Student: What are we starting from, and how does it sit?

The target, an archaeal TusA family sulfurtransferase: MSSNEVSTKVTHHLDVLGFYCPVPLHEMKKGLEQLKSGDVMQVIADDPETLHDIPMYLGRTDHILHDLINSSGEFTFIIEVSK

The starting nanobody: QVQLVESGGGPVEAGGSLRLSCAASGRTFDDYNMAWFRQAPGKEREFLSVLWPSVDVASIADSVKGRFTMSRDPAKITVYLQMNGLKPEDTAVYYCAAARRGRGIRPGKAYSYDDWGQGTQVTVSS

The two are predicted to dock like this:
Amino acid sequence: MSSNEVSTKVTHHLDVLGFYCPVPLHEMKKGLEQLKSGDVMQVIADDPETLHDIPMYLGRTDHILHDLINSSGEFTFIIEVSK
Amino acid sequence: QVQLVESGGGPVEAGGSLRLSCAASGRTFDDYNMAWFRQAPGKEREFLSVLWPSVDVASIADSVKGRFTMSRDPAKITVYLQMNGLKPEDTAVYYCAAARRGRGIRPGKAYSYDDWGQGTQVTVSS
Repeated sequence: MSSNEVSTKVTHHLDVLGFYCPVPLHEMKKGLEQLKSGDVMQVIADDPETLHDIPMYLGRTDHILHDLINSSGEFTFIIEVSK
Repeated sequence: QVQLVESGGGPVEAGGSLRLSCAASGRTFDDYNMAWFRQAPGKEREFLSVLWPSVDVASIADSVKGRFTMSRDPAKITVYLQMNGLKPEDTAVYYCAAARRGRGIRPGKAYSYDDWGQGTQVTVSS
């Protein structure tokens, strides 16, 4: 046992492809509320509003945004829960 | 590490506009999440905006959304903060900050950012 869970190791997935504002943000908030500190949620979305809404929400929290990736219009957010 | 220099501050009348610049030396902006903060007298630093280089989009704090916008010159190592409809409560020292891309940050928390400029004063008269 050299380390506990690595913060970049995804433990939960949320797929909100095809949904528009405000559904992706609301589903992400719901998911994050159910998780514990150290859990890592991968959110996959394609609504361009998520590029603004998700980081802004996270900026009002203690959660950590590890990565934001664009793969041909599919956006991936790697979020570590920190409470 | 990246060296950051802010410019473009100064006195301005209420309702006016200013454009702040932050010049970075060293590596490209693609390596950094670049942010703007401000600090009014007697207050803690307040997050304003962060630009995500992977998607070339900025997130803006609710308190200034609709009045402030952040952008960058894709060919240069410069980010901008355009400030419109300025109010006396916008009087503050404005700081540019950077966090290396690829490590986790808490976007609105000053301690997530490793490199800071010296600040540029904005004074809005009524």

Tutor: Every structure and outcome here is computed, and none is measured in an experiment. Numbering runs sequentially along each chain, with no antibody scheme.

In the binder's CDR2 loop, Trp52, Val55 and Val57 cover a nonpolar patch formed by target Leu51, Pro55, Leu65 and Leu68. In CDR3, Ile105 pairs its backbone with target Leu65, while Arg106 and Lys109 meet target Asp62. The framework also reaches target His52 and Arg60.

Student: What does S59D in the binder's CDR2 do?

Tutor: It is expected to help, and this mutant becomes the current lead. Serine rests against target Met56. Aspartate keeps that contact and adds a hydrogen bond to target His52, the likely source of the gain, since a carboxylate is a good partner for histidine.

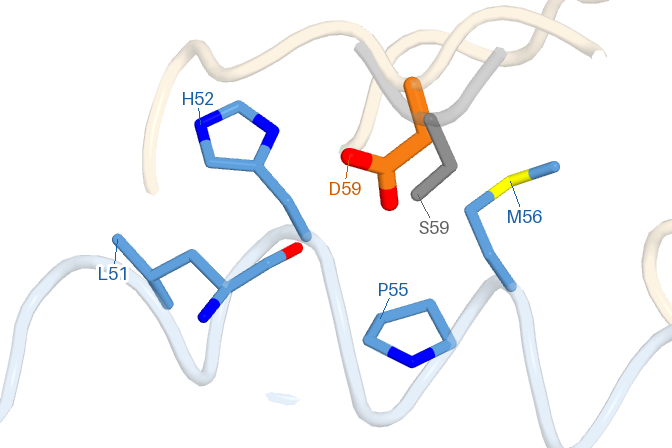
S59D beside target His52 and Met56, with the old side chain gray, the new one orange and target residues blue. The close-ups each come from a single predicted structure, whose polar contacts are dashed; only those that persist from model to model count as bonds in the text.

Student: And G108V, in CDR3?

Tutor: That should hurt badly. Gly108 only grazes target Gly59, and with valine the binder cannot be placed reliably. A side chain that branches so near the backbone may fit poorly against this helix.

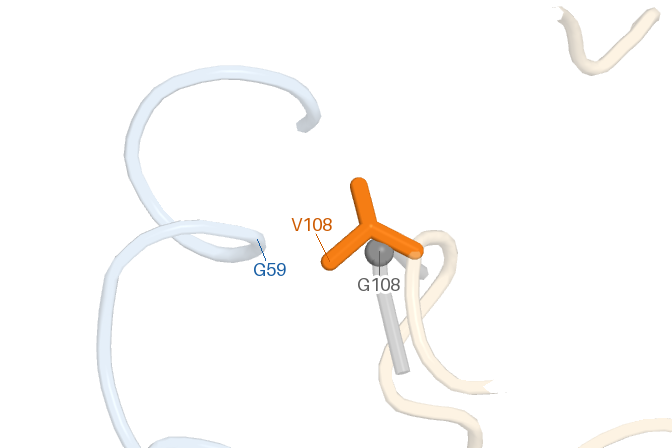
G108V beside target Gly59.

Student: What about W52K?

Tutor: It is expected to hurt a great deal. Tryptophan lies against target Pro55, Leu65 and Leu68, whereas the mutant has no dependable binding arrangement. A slender, charged lysine is probably a poor replacement for a broad ring on this greasy surface.

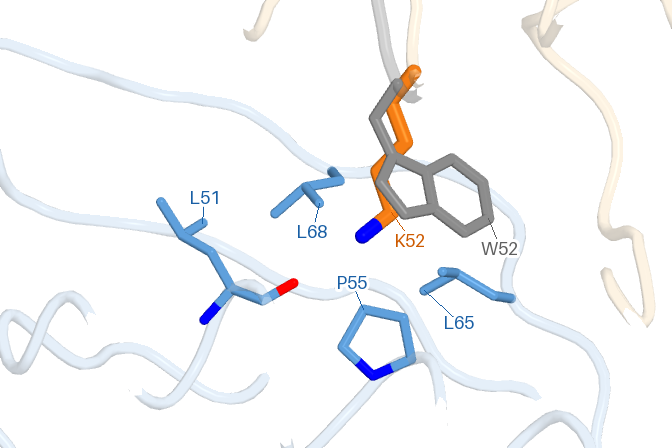
W52K with target Pro55, Leu65 and Leu68.

Student: How does R106P fare?

Tutor: Proline is predicted to hurt severely. Arg106 lies along target Asp62 and Ile64, hydrogen bonding to the Asp62 backbone and to Ser82. The mutant's placement is uncertain, but proline cannot donate those bonds and may also distort the loop.

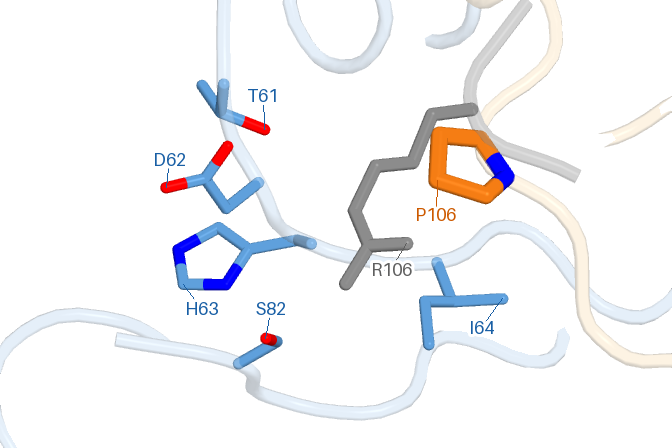
R106P near target Asp62, Ile64 and Ser82.

Student: And R106Y at the same position?

Tutor: Expect that to hurt greatly too. No trustworthy complex emerges. Bulk alone seems insufficient, perhaps because a rigid ring cannot reproduce arginine's flexible reach and spread of hydrogen bond donors.

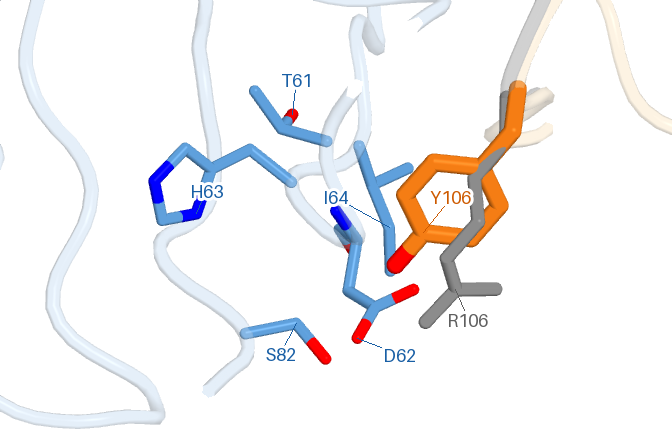
R106Y near target Asp62, Ile64 and Ser82.

Student: What happens with G102S?

Tutor: It is expected to hurt. Gly102 brushes target His66, and with serine the binder's position becomes doubtful. So light a contact explains little, though the loop may need glycine's flexibility.

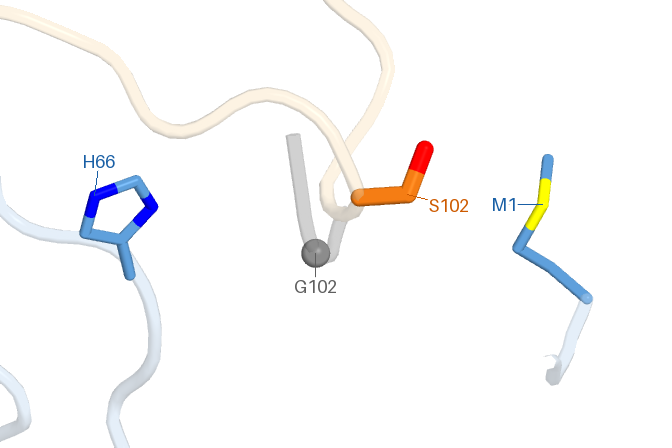
G102S with target Met1 and His66.

Student: What does G108F do?

Tutor: This substitution is expected to help greatly, and it joins S59D in the current lead. Where glycine hardly reached target Gly59, phenylalanine presses against both Gly59 and Met56. Elsewhere, binder Val55 trades target Leu68 for Phe75, and binder Phe47 leaves target Met56. Given the valine result, shape probably matters: a flat ring extending from an unbranched base can cover the helix where Gly59 leaves room.

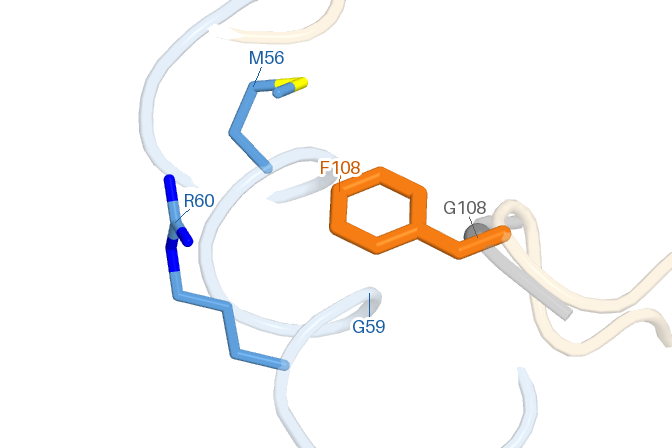
G108F beside target Met56, Gly59 and Arg60.

Student: How about D59Y?

Tutor: Tyrosine should hurt a lot. It still touches target His52 and Met56, but the hydrogen bond to His52 is gone. Binder Val55 also loses target Phe75, binder Val57 loses target Leu51, and binder Gly102 loses the backbone bond it now has with target His66. The larger ring may shift the whole interface.

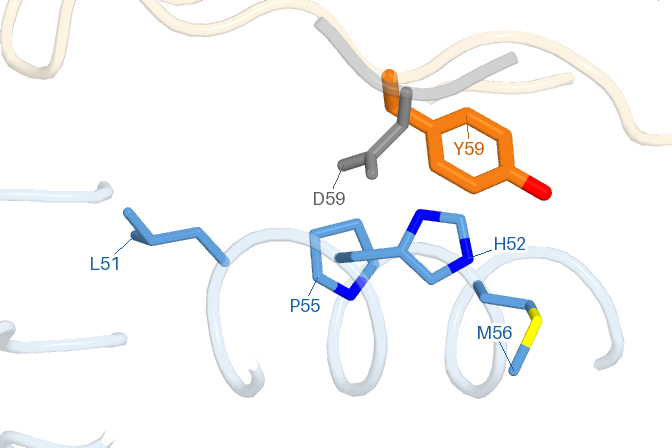
D59Y beside target His52 and Met56.

Student: And R106T?

Tutor: The prediction is that it hurts. Threonine hydrogen bonds to the backbone of target His63 but gives up arginine's contacts with Asp62, Ile64 and Ser82. It appears too short to span that site.

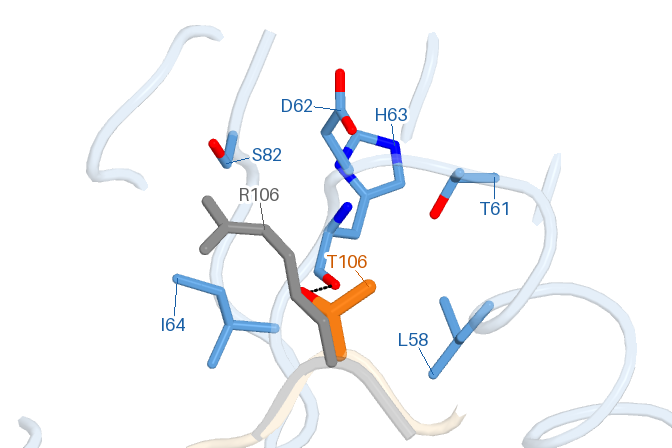
R106T among target Asp62, His63, Ile64 and Ser82.

Student: What comes of R101Q?

Tutor: It is expected to make little difference, so the current lead keeps arginine. Arg101 forms a salt bridge with target Asp67 and a hydrogen bond to the Leu68 backbone, while glutamine merely skims both. Binder Gly102 loses its bond to target His66, and binder Val55 regains target Leu68. Either that packing compensates, or the lost bonds contribute little.

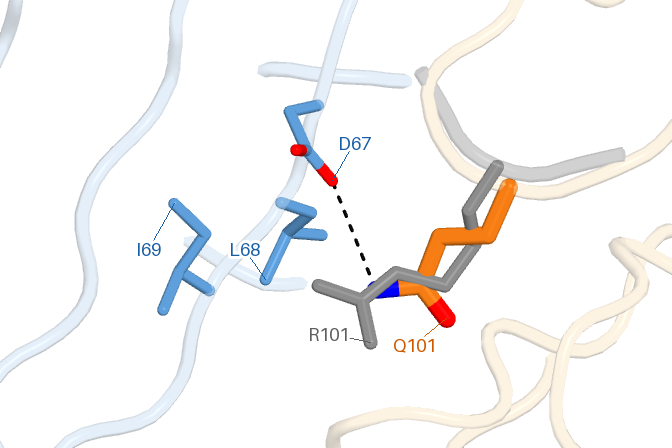
R101Q near target Asp67 and Leu68.

Student: What about F108K?

Tutor: That is expected to hurt sharply. The ring covering target Met56 and Gly59 is removed, and the binder finds no convincing position. Lysine has length, but presumably lacks the flat nonpolar face this spot favors, and nearby target Arg60 may repel it.

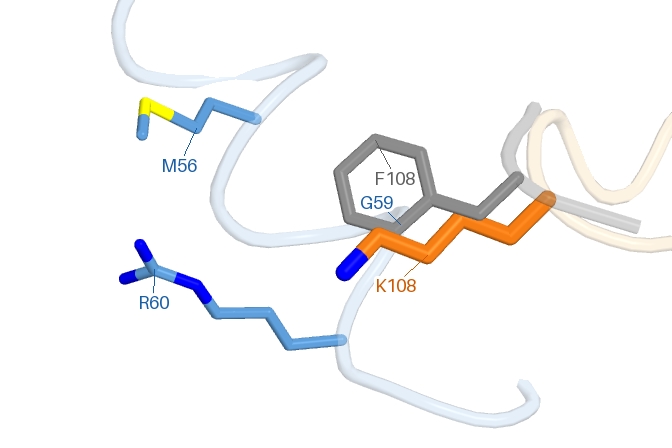
F108K beside target Met56, Gly59 and Arg60.

Student: And G102K?

Tutor: Lysine here should hurt heavily. In the current lead, Gly102 makes a backbone hydrogen bond with target His66, while the mutant's arrangement is unresolved. Together with the serine result, this suggests that the loop's close approach or conformation leaves little tolerance for a side chain.

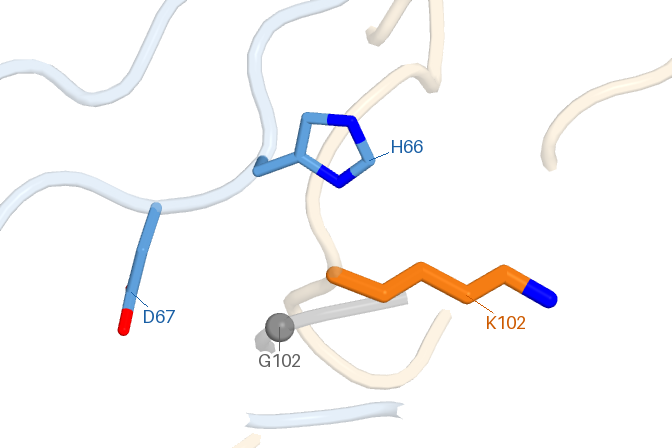
G102K with target His66 and Asp67.

Student: How does S54W turn out?

Tutor: It is predicted to hurt markedly. Ser54 hydrogen bonds to the backbone of target Leu68, and tryptophan yields no reliable complex. A small hydroxyl can tuck against a strand where a large ring probably cannot.

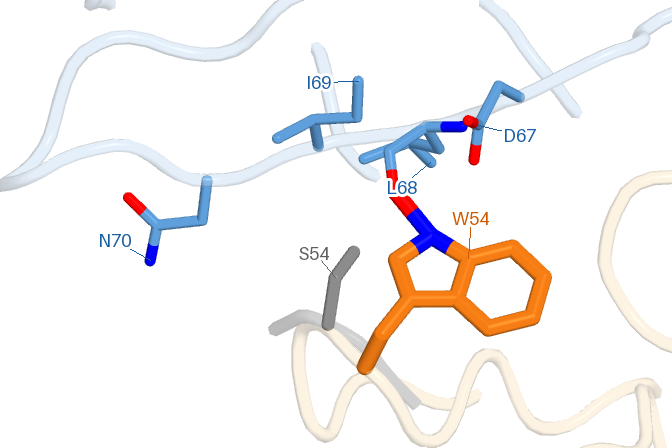
S54W near target Asp67, Leu68, Ile69 and Asn70.

Student: What does I105A do?

Tutor: Alanine is expected to hurt badly. Ile105 pairs backbone to backbone with target Leu65, and the mutant cannot be positioned with confidence. That bond doesn't explain the result, since alanine could make it too. Isoleucine may support the loop's extended shape.

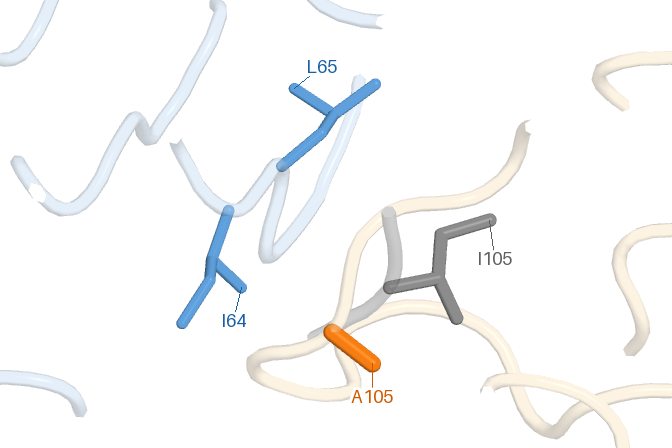
I105A beside target Ile64 and Leu65.

Student: And V55I?

Tutor: Small as it is, this substitution should hurt a great deal. Valine contacts target Leu51, Asn70 and Phe75, and isoleucine swaps Phe75 for Leu68. Binder Gly104 gains a hydrogen bond to target His66, but binder Val57 and Asp59 lose their packing against target Leu51 and His52, respectively. The extra carbon may push CDR2 out of a snug fit.

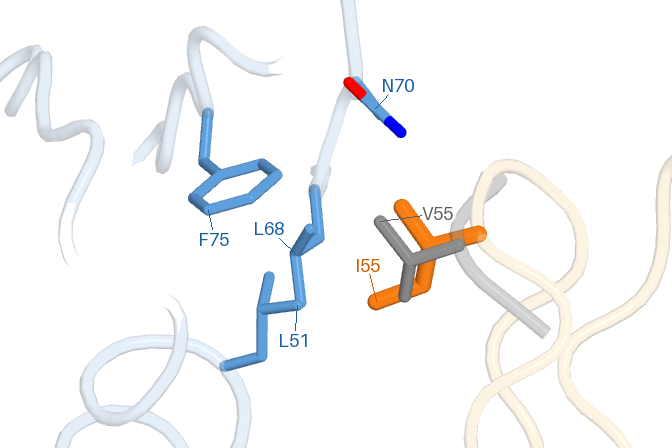
V55I among target Leu51, Leu68, Asn70 and Phe75.

Student: What happens with P107I?

Tutor: It is expected to help, and the current lead takes it on. In the preceding lead, proline only skims target Pro55 and Gly59. Isoleucine settles against target Pro55 and Leu65, probably filling out the nonpolar patch that binder Trp52 also covers.

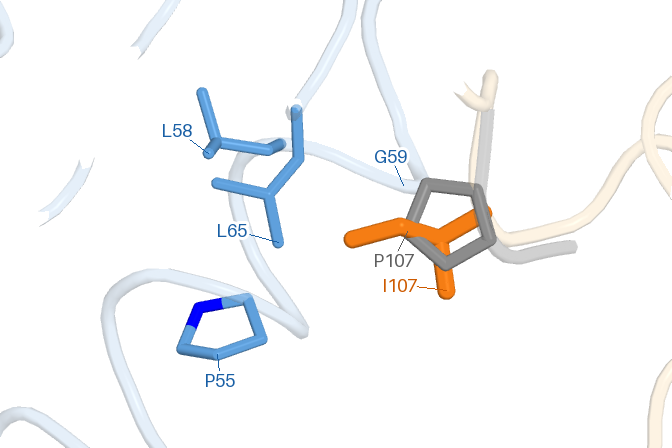
P107I with target Pro55, Gly59 and Leu65.

Student: How about D59H?

Tutor: Histidine is predicted to hurt. It stays against target Met56 but loses both the hydrogen bond and the packing with target His52. As with tyrosine, a ring seems unable to replace the compact carboxylate.

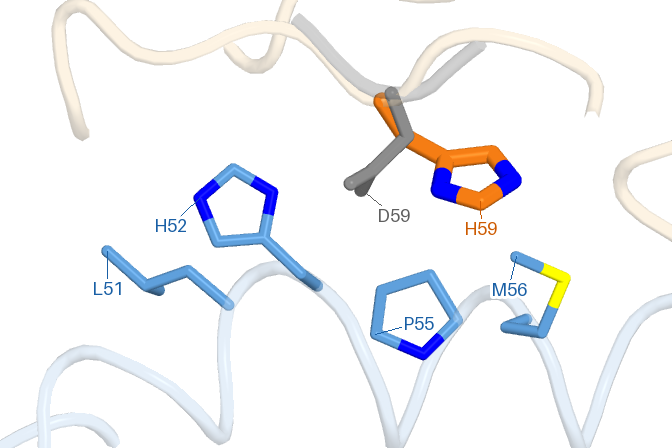
D59H beside target His52 and Met56.

Student: And R100Y?

Tutor: The expected effect is neutral, and it is not carried forward. Arg100 forms a salt bridge with target Glu5, whereas tyrosine makes no lasting contact. Binder Gly102 also loses its bond to target His66. The salt bridge, on a loop near the target's terminus, may be too exposed to matter much.

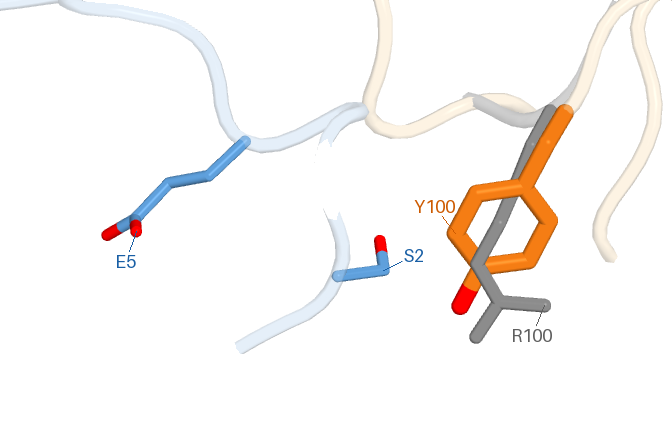
R100Y near target Ser2 and Glu5.

Student: Which design comes out best overall?

Tutor: The one carrying S59D, G108F and P107I. Its interface is confidently modelled, and it is predicted to be far better than the starting nanobody.

Its sequence: QVQLVESGGGPVEAGGSLRLSCAASGRTFDDYNMAWFRQAPGKEREFLSVLWPSVDVADIADSVKGRFTMSRDPAKITVYLQMNGLKPEDTAVYYCAAARRGRGIRIFKAYSYDDWGQGTQVTVSS

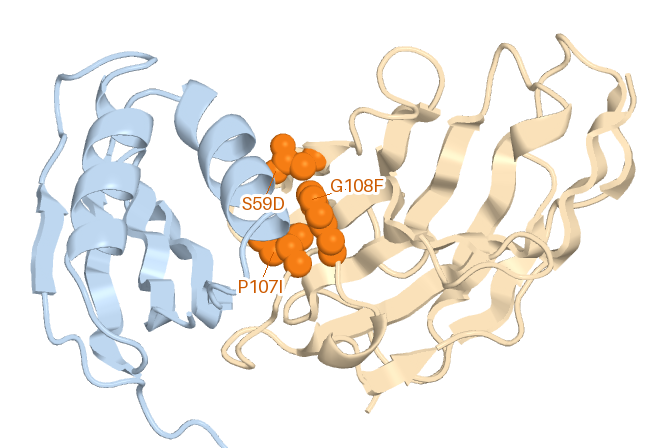
The whole final complex, with the target pale blue, the binder pale orange, and binder Asp59, Ile107 and Phe108 as orange spheres.

Student: So what does this target want from a binder?

Tutor: The predictions favor closely fitted nonpolar side chains over its helix and neighboring strands. That means binder Trp52 and Ile107 on target Pro55 and Leu65, binder Val55 by target Leu51, and an aromatic ring at binder position 108 over target Met56 and Gly59.

Around that core, they favor particular polar partners: binder Asp59 for target His52, binder Ser54 for the target Leu68 backbone, and binder Arg106 for target Asp62 and Ser82. They also favor keeping binder Gly102 and Ile105, possibly for loop shape, while either salt bridge from binder Arg100 or Arg101 appears dispensable on its own.

On the binder, they argue against lysine in place of the rings at 52 and 108, rings at 54, 59 or 106, and added side chains at 102. Nonpolar character alone is not enough: valine at 108 and isoleucine at 55 are both expected to hurt greatly, so the predictions favor matching each side chain's shape to its site.